The target is the type IV pilus assembly protein PilZ from Desulfocurvibacter africanus, or possibly one domain of it. The site spanned several strands, neighbouring loops and a helix, and the binder was a nanobody. All structures and binding outcomes here were computed, not measured.

Target sequence: MDFKLEIPDGDNQRGAFRTRIPGLKAKLQETGVSFDVKDLSATGIALLATVESRLKEGTTVTADLMIAGKPVLIGLKSKIVRRINQDILACQFVELDRRQEARLDKLVLEFQKRMIAQRKAKQQSKSEDKLG

Starting nanobody: EVQLVESGGGLVQPGGSLRLSCAASGSIFGIYYEAWYRQAPGKGRELVAGIKRRRRTNYADSVKGRFTISRDNAKNTLYLQMNSLRPEDTAVYYCAFQIDNFIFFPGKTYWGQGTLVTVSS

Predicted starting complex, target first:
């Protein structure tokens, strides 16, 4: 199966895979290196990580989610399942405890709400621009 | 595209056992729920057993104590051990993998093509 990181509508041009969650980074405990987060769900994370990072499929890393330099969720064990387009690592969360699951659910919902509000703001701005 | 391949179905006498397997081709990540469903002739598809977040199992009341769902993480394979089979367990069994919604990309459910289980004397 190919996980398709597509944005519906007109954002699916040559820049679609460059979309990332604003302000969210994942810091890997094993290396101390931080990556932008392309996408996130209750059970998986897609990292913007080029081949220079030397992260390999089949290995497990431990990710701390960071907002504005502050950890918001620590210790997410993440199995690297595949590399997409040379610069995206698709990861499955593994062995999460119930507290991590609950906090992750809340965080994902908050970002989903923010993205919905952002899309509504863009649609209203486009409508206002049509009237001269 | 992901393909789910079920195996292990067949004809078995009442009281017998079967073990169903479901292997996914390709790489899947973000799996939220993995489950076995069944569809008997003239009926809708119904949940038999599932695993939420690779940890929490649930079962239909009609199969509790007789069926066991499990997974092999190394082989990325979902199993259904069916013991003490009854004629009413006769159905086409389907595996399903559900990927929850991401922030940008919607979730998706993948279905196998099904494997027939027939329980008759």
């Amino acid at each position: 199966m190919d996980f398709k990181l597509e944005i519906p509508d007109g954002d699916n041009q040559r820049g679609a895979f460059r979309t990332r969650i604003p302000g969210l980074k994942a810091k890997l405990q094993e290396t101390g290196v931080s990556f932008d987060v392309k996408d996130l769900s209750a059970t998986g994370i897609a990292l913007l990580a080029t081949v220079e990072s030397r992260l390999k499929e089949g290995t497990t890393v431990t990710a701390d989610l960071m907002i504005a330099g502050k950890p918001v969720l620590i210790g997410l064990k993440s199995k690297i399942v595949r590399r997409i387009n040379q610069d995206i690592l698709a990861c499955q969360f593994v062995e999460l405890d119930r507290r991590q699951e609950a906090r992750l659910d809340k965080l994902v919902l908050e970002f989903q709400k923010r993205m919905i509000a952002q899309r509504k703001a863009k649609q209203q701005s486009k409508s206002e621009d049509k009237l001269g | 595209e992901v393909q789910l391949v079920e195996s292990g179905g067949g004809l078995v006498q009442p009281g017998g056992s079967l073990r169903l397997s479901c292997a996914a081709s390709g790489s899947i990540f973000g799996i939220y729920y993995e489950a076995w469903y069944r569809q008997a002739p003239g009926k809708g598809r119904e949940l038999v057993a599932g695993i939420k977040r690779r940890r929490r199992t649930n079962y239909a009341d009609s199969v509790k104590g007789r069926f066991t769902i499990s997974r092999d993480n190394a082989k990325n394979t979902l199993y259904l051990q069916m013991n003490s089979l009854r004629p009413e367990d006769t159905a086409v069994y389907y595996c399903a993998f559900q990927i929850d919604n991401f922030i940008f990309f919607p979730g998706k459910t993948y279905w196998g093509q099904g494997t027939l289980v027939t329980v008759s004397s």

Numbering is sequential along each chain, not by an antibody scheme. Each variant was built on and compared with the reference, the best design so far.

The first variant changed the binder's Phe102 to Gly and Ile103 to Leu. In CDR3, Phe102 had rested on target residues Asp39, Leu40, Ser41 and Gly44, and Ile103 on Ile21, Leu40, Val108, Phe111 and Met115. A large predicted loss followed, with no reliable pose. Removing the ring probably cost packing, though leucine may also have fitted poorly.

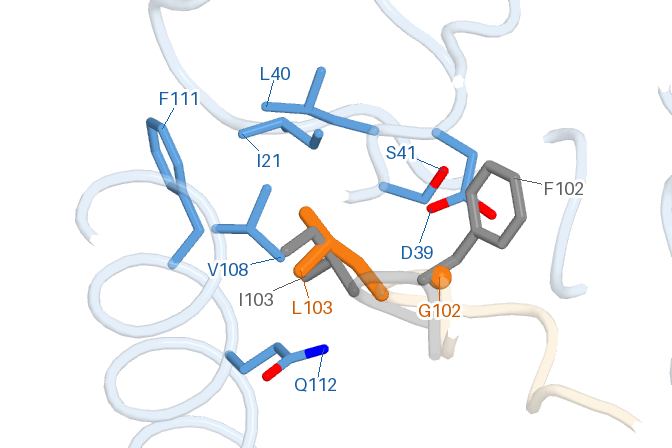
Phe102 to Gly and Ile103 to Leu near target Asp39, Leu40 and Phe111, with old side chains gray, new ones orange and target residues blue. These views use one predicted model apiece and draw its polar contacts as dashes; the discussion ignores those that don't recur across predictions.

Next, Ile103 to Tyr was paired with Asn101 to Asp, where asparagine had grazed the target's Leu40, Ser41 and Gln112. The predicted loss was large and the pose uncertain. Tyrosine may have been too bulky for the hydrophobic patch.

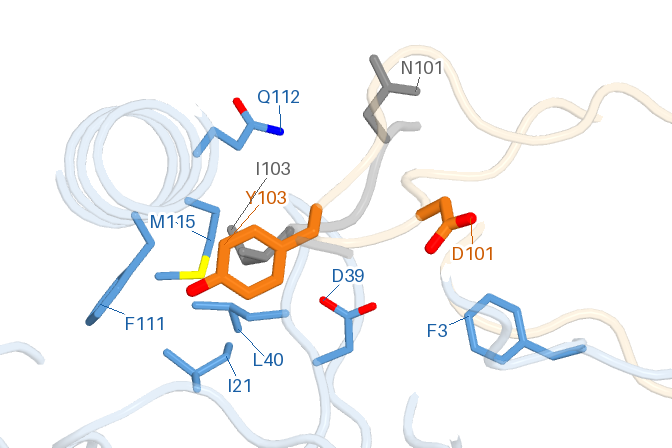
Ile103 to Tyr and Asn101 to Asp, laid onto the reference pose near target Ile21, Leu40 and Gln112.

Another variant combined Gly30 to Asn in CDR1 with Arg53 to Ile and Arg54 to Ser in CDR2. Gly30 had made backbone hydrogen bonds with target Thr43 and Gln92, Arg53 had salt-bridged Glu101 and Asp105, and Arg54 had leaned on Gln92. This brought a large predicted loss. No dependable pose emerged, and no single mutation could be blamed.

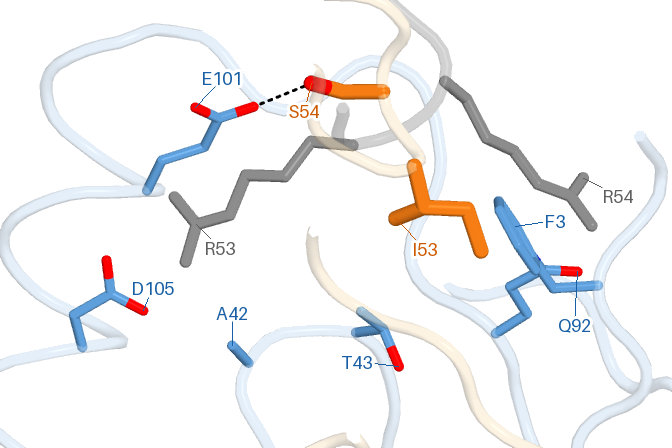
Arg53 to Ile and Arg54 to Ser beside target Gln92, Glu101 and Asp105.

Tyr32 to Leu, Ile99 to Leu and Phe105 to Asp came together. Tyr32 had touched target Thr43, Ile99 had no stable partner, and Phe105 had covered target Leu5, Glu6 and Ile7. The result was a large predicted loss without a settled pose. A carboxylate near the target's Glu6 and Asp39 may have been repelled.

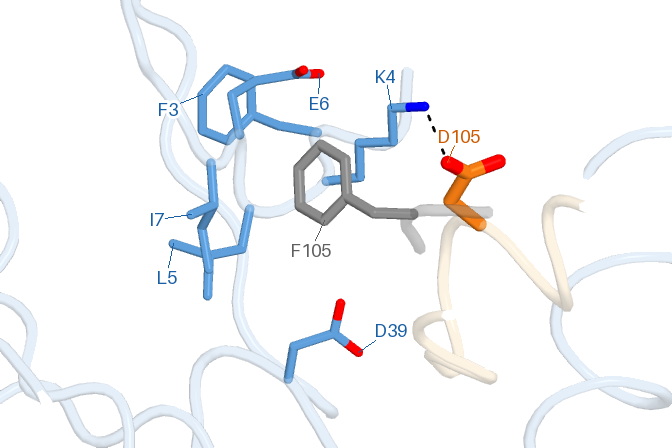
Phe105 to Asp near target Leu5, Glu6, Ile7 and Asp39.

Ile28 to Thr and Ile99 to Tyr accompanied Arg56 to Leu. Ile28 had brushed target Val81, while Arg56 had formed a salt bridge with Glu101 despite the like charge of nearby Arg98. There was a predicted loss. Tyr99 reached target Lys4, but Thr28 and Leu56 found no lasting partner. The binder shifted, and its Phe29 left target Ala90 and Cys91, which may have added to the cost of the missing salt bridge.

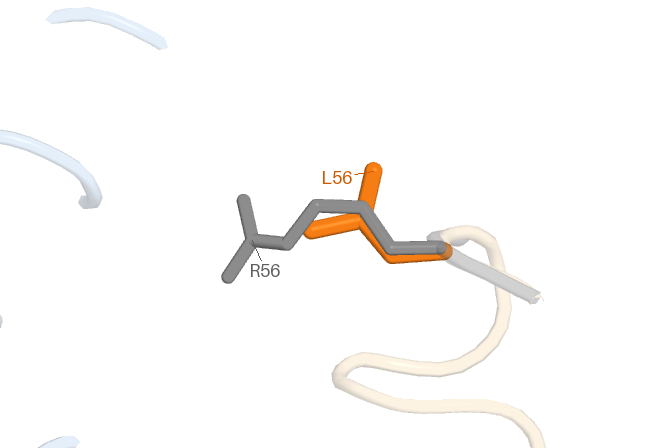
Arg56 to Leu, with the old binder laid onto the new pose and no target residue close enough to draw.

Ile28 to Val and Gly30 to Val were tried with Phe104 to Leu, whose ring had lain against target Thr19, Arg20, Ile21, Asp39 and Met115. This gave a predicted loss. Leu104 kept those partners except Arg20, while Val30 met target Phe3 and Thr43 without glycine's hydrogen bonds. The pose moved and the binder's Phe29 left target Val81 and Ala90, suggesting little room at position 30.

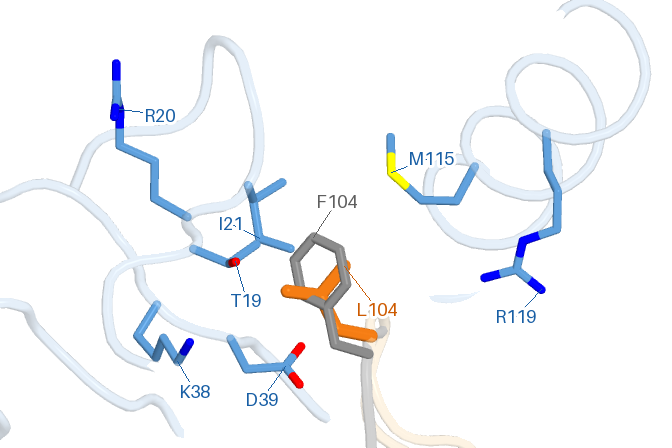
Phe104 to Leu among target Thr19, Arg20, Ile21 and Met115.

Arg54 to Gln, beside target Gln92, was combined with Ile103 to Gln at the hydrophobic patch. The predicted loss was large, and the binder could not be placed reliably. Burying an amide among nonpolar side chains was a plausible cause.

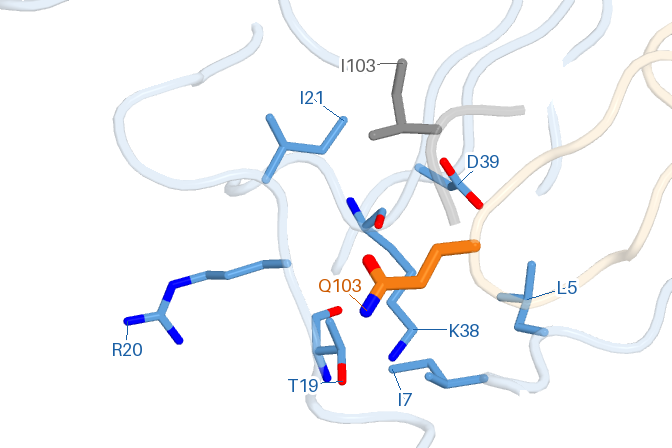
Ile103 to Gln, laid onto the reference pose near target Thr19, Ile21 and Asp39.

Arg54 to Phe and Phe105 to Leu altered the residues facing target Gln92 and Leu5 to Ile7, respectively. The pair produced a predicted gain and became the reference. Phe54 lay on target Gln92 and Val94, while Leu105 met Met1 and Phe3 and kept its backbone hydrogen bond to Asp39. Added nonpolar packing may have helped, though neither mutation was tested alone.

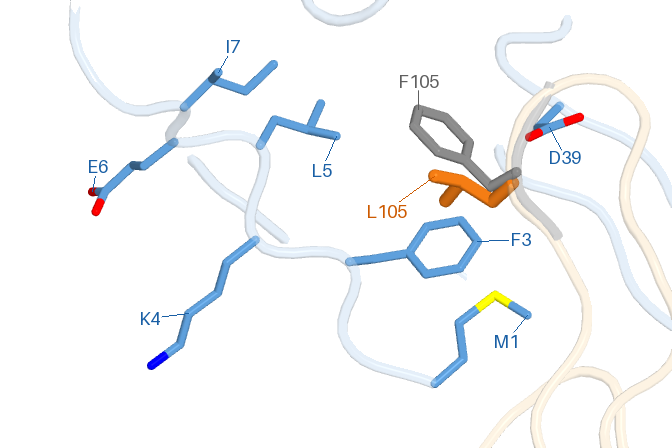
Phe105 to Leu near target Met1, Phe3, Leu5 and Asp39.

Then came Arg53 to Leu, Asp100 to Asn and Tyr110 to Phe. Arg53 had paired with target Glu101 and Asp105, Asp100 had skimmed Met1, Ser41 and Ala42, and Tyr110 had hydrogen-bonded to the backbone of Met1 and Asp2. A predicted gain made this the reference, carrying all three forward. Leu53 still rested on target Glu101, Phe110 had no steady contact, and Asn100 hydrogen-bonded to target Thr43. That neutral amide may have suited the site better than a charge, and the lost salt bridges were apparently dispensable.

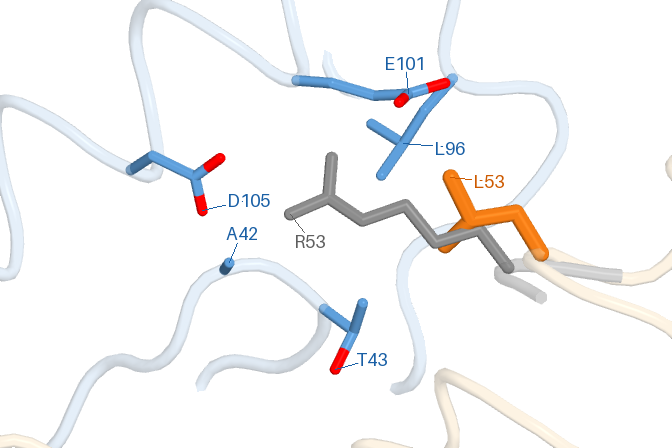
Arg53 to Leu near target Ala42, Glu101 and Asp105.

Asn100 to Asp reversed one of those mutations at target Thr43, alongside Asn101 to Gly at a lightly contacting position. A large predicted loss resulted, with no trustworthy pose. The restored charge or a more flexible CDR3 could have been responsible.

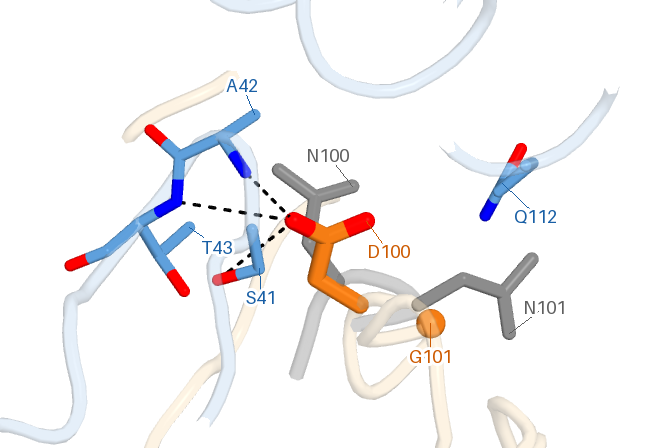
Asn100 to Asp and Asn101 to Gly beside target Ser41, Thr43 and Gln112.

Ser27 to Val and Phe29 to Val joined Phe104 to Trp. Ser27 had touched target Arg82, Phe29 had nestled among Phe3, Val81, Ala90, Cys91 and Gln92, and Phe104 had covered Ile21 and its neighbours. The outcome was a large predicted loss and an unresolved pose. Valine may have underfilled its site, or tryptophan crowded its own.

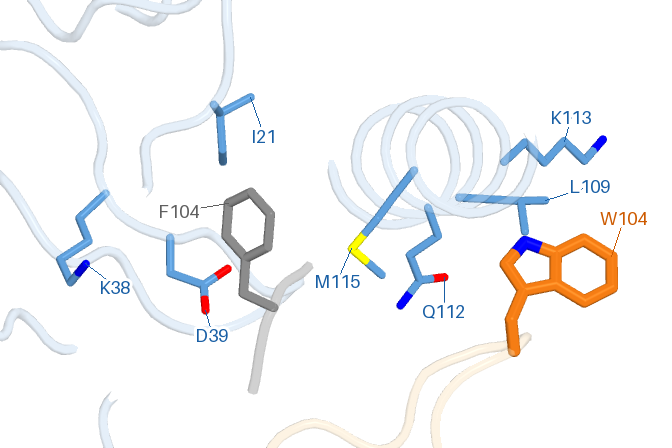
Phe104 to Trp, laid onto the reference pose near target Ile21, Asp39 and Met115.

Ser27 to Glu and Phe104 to Val revisited two of those positions, by target Arg82 and Ile21. This was a predicted loss. Glu27 touched target Val81 instead of pairing with Arg82, and Val104 retained only Asp39, probably being too short to replace the ring.

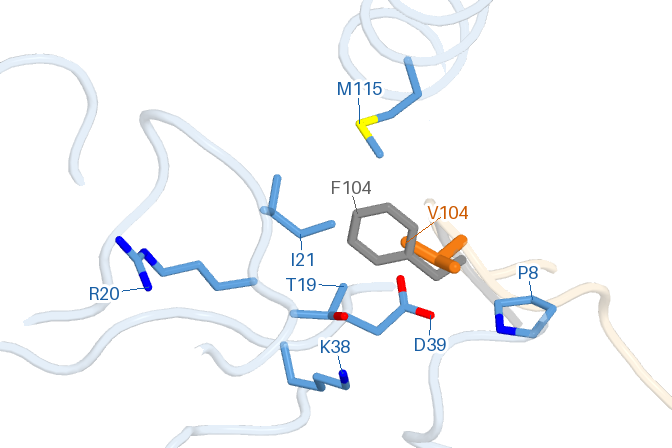
Phe104 to Val near target Thr19, Ile21, Asp39 and Met115.

Arg55 to Val and Leu105 to Tyr followed. Arg55 had hydrogen-bonded to the backbone of target Leu96, and Leu105 had its backbone bond to Asp39. Predicted binding was essentially unchanged, so the reference stayed. Val55 lost contact, while Tyr105 kept the backbone bond. Both positions seemed tolerant, unless the effects cancelled.

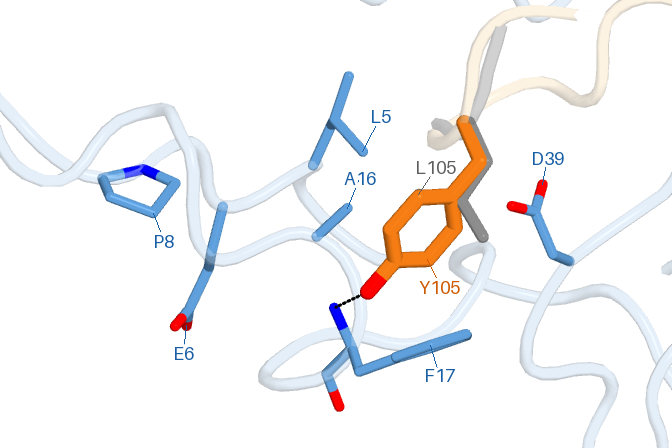
Leu105 to Tyr near target Leu5, Glu6 and Asp39.

Leu53 to Gly and Ile103 to Phe changed side chains lying on target Glu101 and the hydrophobic patch, respectively. The predicted loss was large, leaving the pose in doubt. Even a nonpolar ring may have been the wrong shape at 103, although glycine also removed packing.

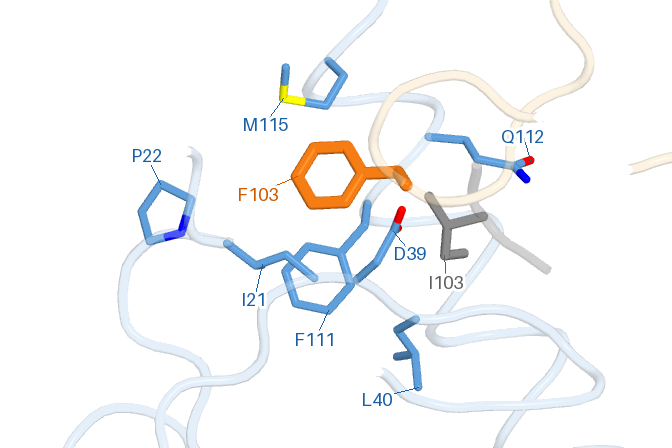
Ile103 to Phe among target Ile21, Leu40 and Phe111.

Gly26 to Asn, at a position without steady contact, came with Phe102 to His, over the target's Asp39 to Ser41. A large loss was predicted, with no credible pose. The smaller, more polar ring perhaps covered that strand poorly.

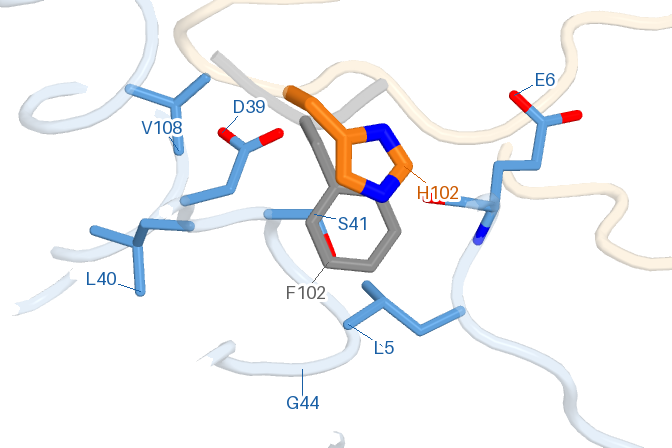
Phe102 to His near target Asp39, Leu40, Ser41 and Gly44.

Phe29 to His, Gly30 to Tyr and Ile103 to Arg changed residues facing target Val81, Thr43 and the hydrophobic patch, respectively. They gave a large predicted loss and no definite pose. Added polarity at 29, bulk at 30 or buried charge at 103 could each explain it.

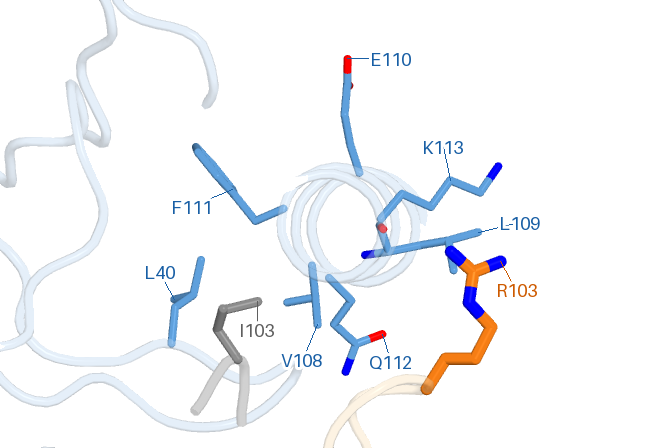
Ile103 to Arg, laid onto the reference pose near target Leu40, Val108 and Phe111.

The best design carried Arg53 to Leu, Arg54 to Phe, Asp100 to Asn, Phe105 to Leu and Tyr110 to Phe. It showed a large predicted gain over the start, with a confidently modelled interface.

Final nanobody: EVQLVESGGGLVQPGGSLRLSCAASGSIFGIYYEAWYRQAPGKGRELVAGIKLFRRTNYADSVKGRFTISRDNAKNTLYLQMNSLRPEDTAVYYCAFQINNFIFLPGKTFWGQGTLVTVSS

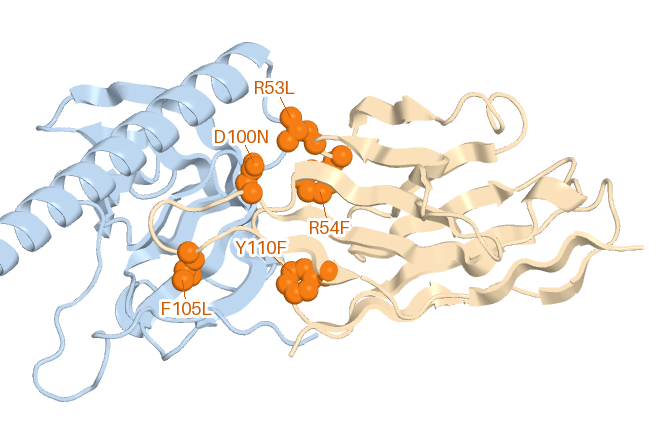
The final complex, with the target pale blue, the binder pale orange and side chains differing from the start as orange spheres.

Since mutations always came in groups, lessons about single positions remain inferences. The predictions favor a CDR3 whose backbone hydrogen-bonds to target Asp39 and Leu40, with phenylalanines at 102 and 104 flanking an isoleucine at 103 that fits against target Ile21, Leu40, Val108 and Phe111. In CDR1 they favor Phe29 against target Val81 and Ala90, and Gly30 beside Thr43 and Gln92. The preferred design also had neutral Asn100 at target Thr43, nonpolar side chains at 53 and 54, and Arg56 paired with target Glu101, while position 105 accepted leucine or an aromatic ring. The predictions disfavor replacing Ile103, shrinking or adding polarity to the rings at 29, 102 and 104, enlarging Gly30, and placing acidic side chains in the binder's stretch from 100 to 105.